A tryptophan on a helix of corrinoid adenosyltransferase, from the PVC group of bacteria, offered a broad aromatic face to a 77-residue helical minibinder. Beside it stretched a largely charged surface. Nothing here was measured: the structures were predicted, and each effect on binding was judged from a model's assessment of the interface.

Target sequence: MRSGKMRVATGKGDDGKTRFGGREYFKDDLLIEALGQLDELVSALGMVYLYEPHWDMRAEIREIQDRLLMCARWLCATACGDETDSGELTAFLEELTRKCERLEQELHLEPRQVLPGENMSSTYLDHARVVARRCERRLVSLKRDGEVDPDVVLKVANRLSDYLWLLARRADLQVH

Starting binder: GRSDEEILEALEEKIEELQERVLEGDSEAAKALRDYRIILEMAREFGFDNMEEKLKEVAENMGLDAEAFLKAYEAVA

The predicted pose of the binder on its target:
Amino acid sequence: MRSGKMRVATGKGDDGKTRFGGREYFKDDLLIEALGQLDELVSALGMVYLYEPHWDMRAEIREIQDRLLMCARWLCATACGDETDSGELTAFLEELTRKCERLEQELHLEPRQVLPGENMSSTYLDHARVVARRCERRLVSLKRDGEVDPDVVLKVANRLSDYLWLLARRADLQVH
Amino acid sequence: GRSDEEILEALEEKIEELQERVLEGDSEAAKALRDYRIILEMAREFGFDNMEEKLKEVAENMGLDAEAFLKAYEAVA
């Protein structure tokens, strides 16, 4: 049973390179940076999940994490020249947009500077928001480079940062 | 009939399977994965009593296909 041990610390990548799609990349290539930022955003949402008190929102945070992994998969496939279908990601973008519009109507927020730190849930939501904004900046850099067009993934990152901001404001208002 | 613990294990196993398929580019698996994520969080919060009725209500409230949602649960229950 224990003939197949998993090895984590293998030394692969010690030379500053990584592989996928049959290609080798430097770890600071723009594509690798964008993928790393998507990974960081998924990780930041893990903290949001752990501190989310409402079951339905916990399920939604998991769905967002799943969709961000789809974004990373889509970006890798596109960069490798594989055929890709952005239909599910476009549908996710539209869903995020509708959710933002609904929250804006429900919350009646005024434009004000907000200092994170009112509660654990909203604080982690605000942190995930700024991680999403950094992810967006790396995707913009990738787009400007011209080798890979992140297209729908960039739009998702942009919209998700808006949604996370709105969710943080709702979490502050719930005060329960 | 499975026990509550057996259903939770089956849900987690199904989620892992679907997540792997999503990471491999299977976009149809993403819809199923959403359903199982919702079912899992419901079960953790409320337990399994009256699950079919709860699932119908949740599907209507979230705009999900109630028949597909219930079939997802029946596959693991």

The binder's second helix ran from the target's E88 to that tryptophan, W55, flanked by the first and third helices. Each variant carried mutations in the binder and was compared with the parent sequence, the best design up to that point.

## Variant 1: R37K

R37, in the second helix, formed a salt bridge with target D66 and lay against the like-charged target R62. Lysine was predicted to be strongly deleterious, and the model could no longer place the binder reliably. Positive charge alone was evidently insufficient; lysine may have lacked a flat polar group to lay against R62.

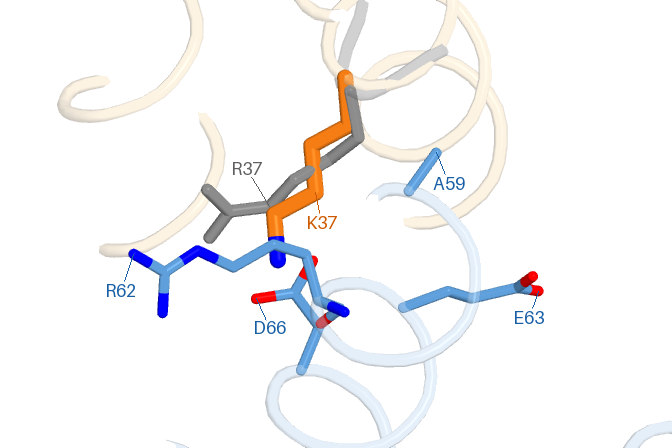
R37K on the parent's pose near target R62 and D66, with the old side chain gray, the new one orange and target residues blue. The close-ups each come from a single predicted structure, whose polar contacts are dashed; the discussion ignores those that don't recur across predictions.

## Variant 2: R34H

One turn away, R34 rested on target E63, close to the positive target R67. With histidine there, the binder was much less likely to bind, by the model. No dependable complex emerged, perhaps because the shorter, mostly neutral ring complemented the nearby acidic groups poorly.

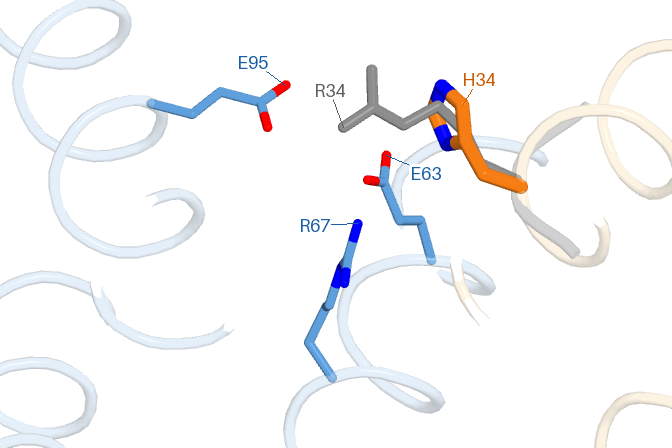
R34H on the parent's pose, with target E63, R67 and E95.

## Variant 3: Q19E

Q19, in the first helix, only grazed target D66 and L69. Glutamate was expected to reduce affinity sharply, and the binding mode became uncertain. The mutation kept the shape but added a negative charge, which D66 probably repelled.

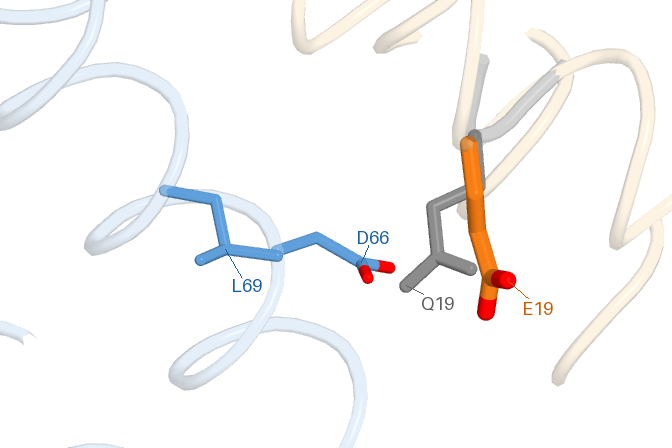
Q19E on the parent's pose, with target D66 and L69.

## Variant 4: G25E+R34G

The loop residue G25 brushed target R73, while R34 lay on target E63. The pair underperformed badly in silico, yielding no trustworthy arrangement. Glycine at 34 removed a side chain and may have weakened the helix, but the loop could also have suffered from losing its own glycine.

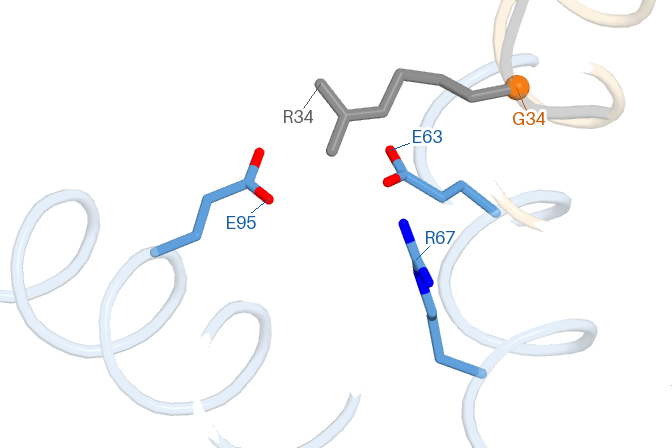
R34G on the parent's pose, with target E63, R67 and E95.

## Variant 5: L23E+R34Y

L23, in the first helix, contacted target L69 and hydrogen-bonded through its backbone to target R73; R34 again started against target E63. These mutations were predicted to diminish binding greatly, leaving the docking unresolved. Either a charge on the hydrophobic patch or the loss of arginine could have been responsible.

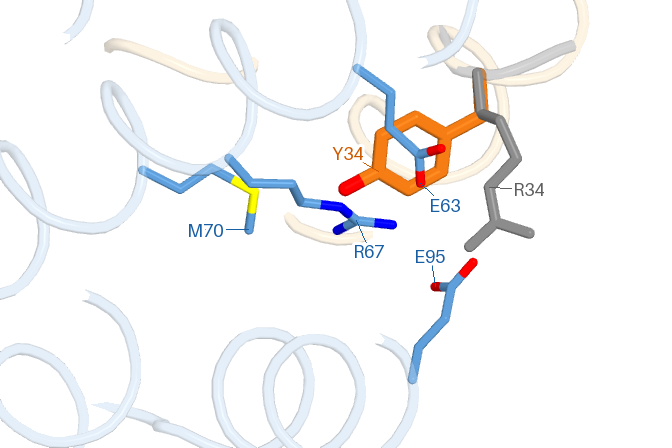
R34Y on the parent's pose, with target E63, R67, M70 and E95.

## Variant 6: A30S+R37H

In the second helix, A30 sat against target M70, and R37 paired with target D66 beside target R62. The combination was predicted to be beneficial and became the parent sequence.

S30 hydrogen-bonded to target E88, while H37 nestled against target A59 and R62 and hydrogen-bonded to D66. Elsewhere, binder Q19 gained a hydrogen bond to D66 and binder I38 met target W55. Histidine plausibly kept a flat polar group, which lysine lacked, while easing repulsion from R62. Neither mutation was tested alone, so the credit was shared.

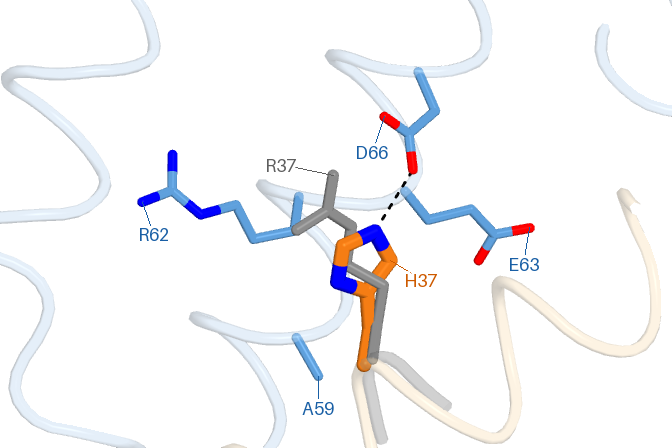
R37H, with target A59, R62, E63 and D66.

## Variant 7: E24D

In the new parent, E24 of the first helix had no persistent contact with the target. Aspartate was predicted to be neutral and was not kept. It made no lasting contact either, so shortening this side chain probably mattered little.

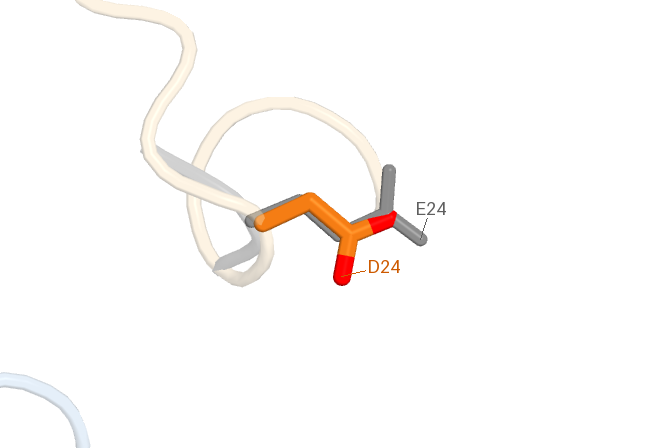
E24D, with no target residue near enough to draw.

## Variant 8: E41F

E41, in the second helix, fitted among target Y49, W55, R58 and A59, hydrogen-bonding to Y49 and forming a salt bridge with R58. Phenylalanine was expected to reduce affinity severely, and no credible complex remained. Despite its aromatic neighbours, this position apparently needed a carboxylate: a bulky nonpolar ring could replace neither polar bond.

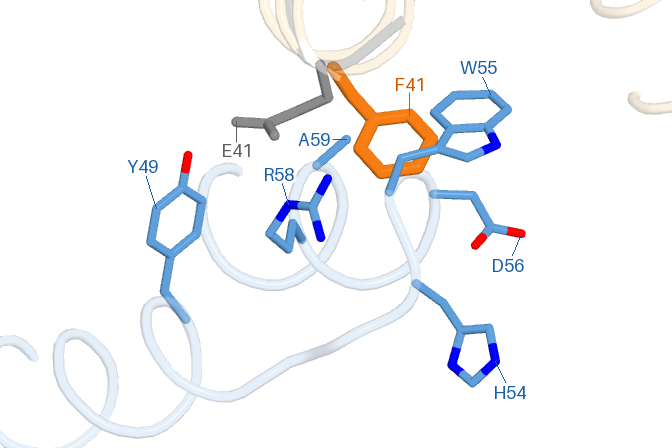
E41F on the parent's pose, with target Y49, W55, R58 and A59.

## Variant 9: V22A+F46E

V22, in the first helix, touched target M70, and F46, in the second, leaned on target W55. This variant outperformed the parent sequence in silico and replaced it.

A22 merely skimmed target R73, whereas E46 hydrogen-bonded to W55. The tryptophan's ring NH can donate to a carboxylate, so a polar partner may have suited its edge. The contribution of the smaller residue at 22 could not be separated out.

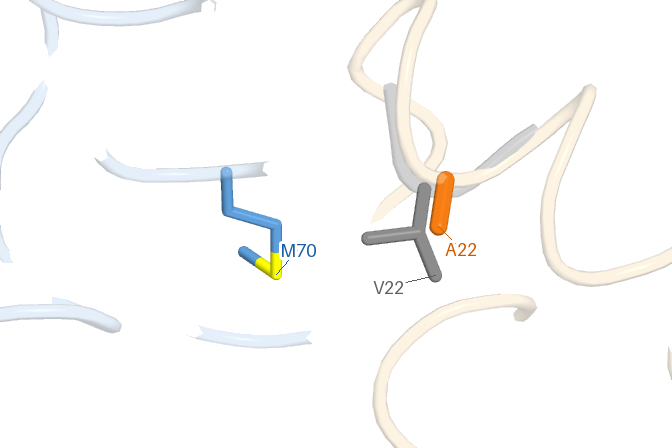
V22A, with target M70.

## Variant 10: I39Q+R44K

Both positions lay in the second helix, where I39 made no sustained target contact and R44 only just reached target Y49. The variant was far less likely to bind, by the model, and had no well-defined position. Such sparse contacts did not explain the result, though glutamine might have disturbed the binder's own packing.

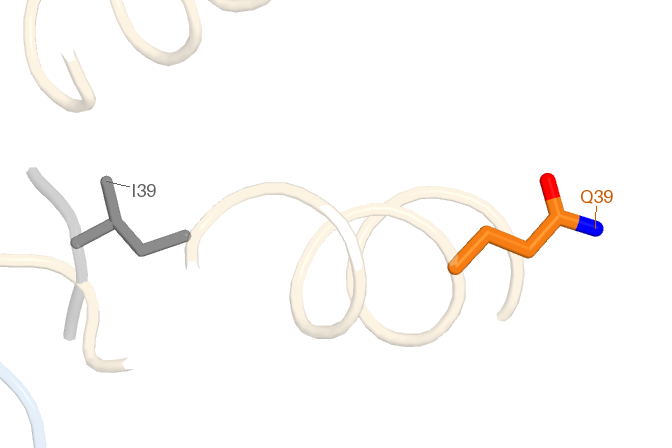
I39Q on the parent's pose, with no target residue near enough to draw.

## Variant 11: L33G+R44L

L33, in the second helix, lay against target D66, and R44 still grazed target Y49. Together the mutations were predicted to be highly deleterious, with no reliable interface. Glycine may have left a gap and loosened the helix, although the leucine at 44 could also have contributed.

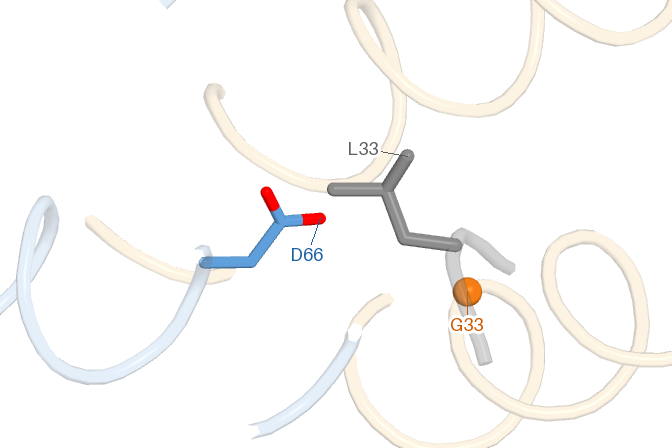
L33G, with target D66.

## Variant 12: L23T+E41D

L23 contacted target L69 and R73, while E41 bonded to target Y49 and R58. A steep fall in affinity was expected, and the model settled on no convincing complex. Aspartate kept the charge but perhaps could not reach both partners; threonine offered less hydrophobic surface than leucine. Either might have sufficed.

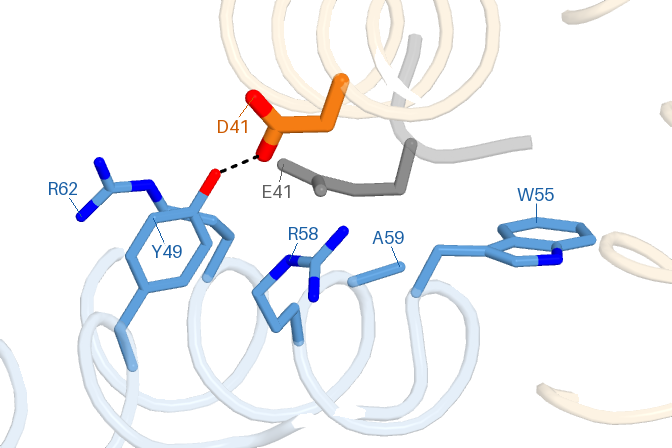
E41D, with target Y49, W55, R58, A59 and R62.

## Variant 13: H37M+M42A

H37 touched target A59 and R62 and hydrogen-bonded to target D66; farther along the helix, M42 covered part of target W55. The variant fell far below the parent in silico, with its placement in doubt. Methionine could not donate a hydrogen bond to D66, and alanine probably left W55 less covered, so both were plausible causes.

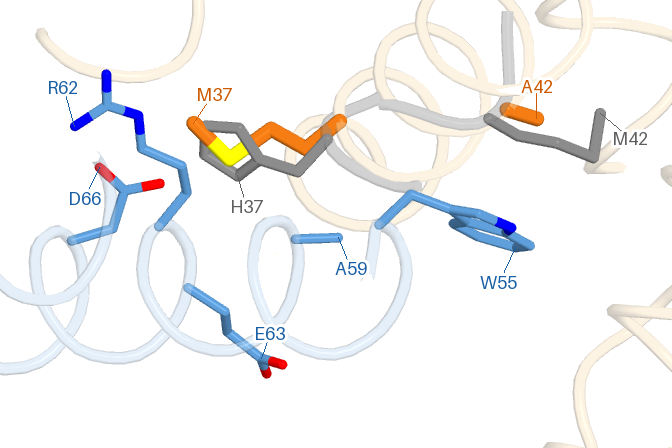
H37M+M42A on the parent's pose, with target W55, A59, R62 and D66.

## Variant 14: Q19R

Q19 now hydrogen-bonded to target D66. Arginine was predicted to boost binding, and this variant became the parent sequence.

R19 formed a salt bridge with D66, and binder S30 gained a hydrogen bond to target R67. Charge complementarity was the likely reason, since glutamate at the same position had had the opposite predicted effect.

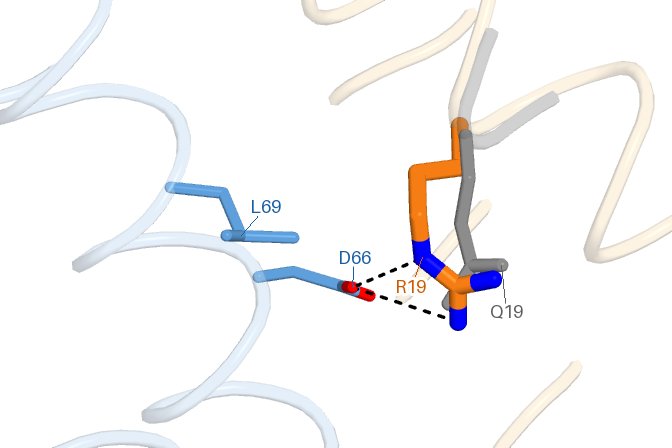
Q19R, with target D66 and L69.

## Variant 15: R44M+E46P

In this parent, R44 hydrogen-bonded to target Y49 and E46 to target W55. The mutations were predicted to diminish binding drastically, and no secure docking was found. Neither new side chain was suited to those bonds, and proline may also have distorted the second helix.

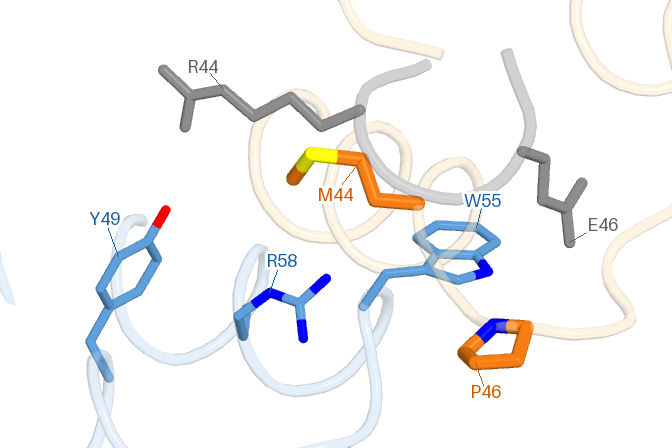
R44M+E46P on the parent's pose, with target Y49, W55 and R58.

## Variant 16: S27K+M42L

S27, early in the second helix, lightly touched target E88, and M42 rested on target W55. The variant performed about as well as the parent in silico and was not carried forward.

K27 formed a salt bridge with target D85 and lay against E88, while L42 maintained contact with W55. However, the hydrogen bonds from binder L23 to target R73 and from binder E46 to W55 disappeared. Gains and losses may have cancelled.

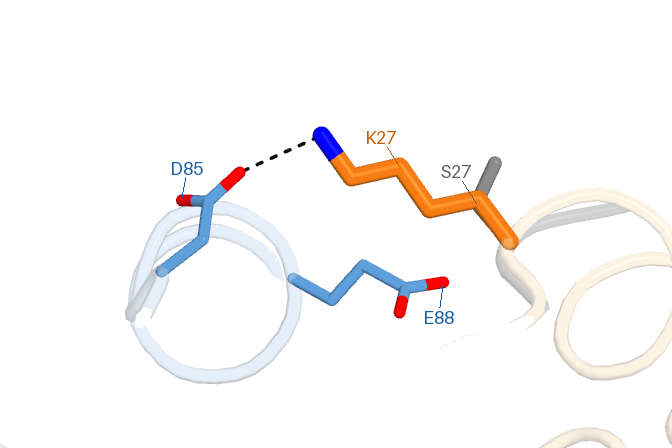
S27K, with target D85 and E88.

## Variant 17: R19I+R44K

R19 was paired with target D66, and R44 hydrogen-bonded to target Y49. By the model, binding became much less likely, and the complex was poorly defined. Isoleucine could form no salt bridge, a plausible cause, but R44K had also appeared in another poor variant and could not be excluded.

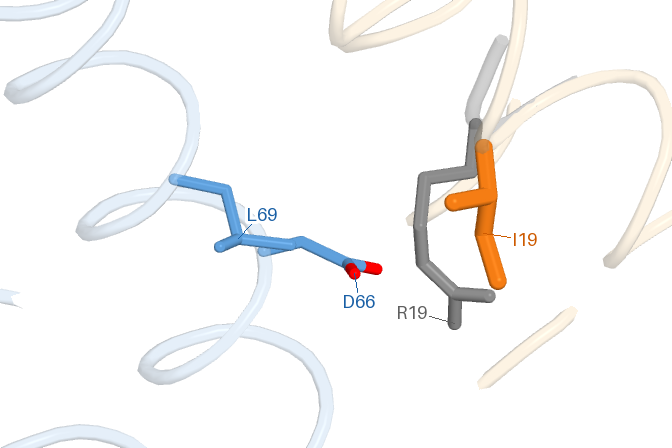
R19I on the parent's pose, with target D66 and L69.

## The final design

Variant 14 was the best overall, carrying Q19R+V22A+A30S+R37H+F46E. It far outperformed the starting binder in silico, with a confidently predicted interface.

Final binder: GRSDEEILEALEEKIEELRERALEGDSEASKALRDYHIILEMAREEGFDNMEEKLKEVAENMGLDAEAFLKAYEAVA

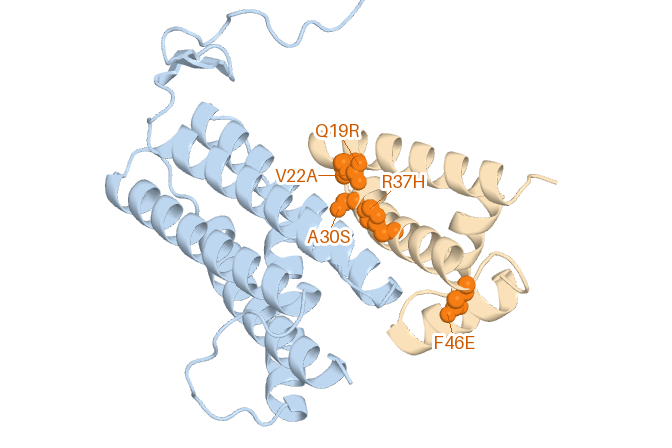
The final complex, with the target pale blue, the binder pale orange and the mutated side chains as orange spheres.

Around target W55, the predictions favored hydrophobic cover from binder positions 38, 42, 58 and 62, with glutamate at 46 as a hydrogen-bond partner. Binder E41 tied together target Y49 and R58, supported by binder R44 and E45, respectively. Every variant lacking R44 fared poorly, though each also carried another mutation.

At target D66, they favored hydrogen-bond donors: arginine at binder position 19 and histidine at 37, with L33 packed alongside. They also favored keeping binder R34, which lay on target E63 and finally formed a salt bridge with target E95. A small hydroxyl at 30 suited target R67 and E88, and leucine at 23 covered target L69, M70 and R73.

The clearest mutations to avoid, on these predictions, were an acid at 19, histidine at 34, lysine at 37 and a bulky nonpolar ring at 41. Paired mutations also argued, less decisively, against glycine or proline in the second helix, polar residues at 23 and a shorter acid at 41.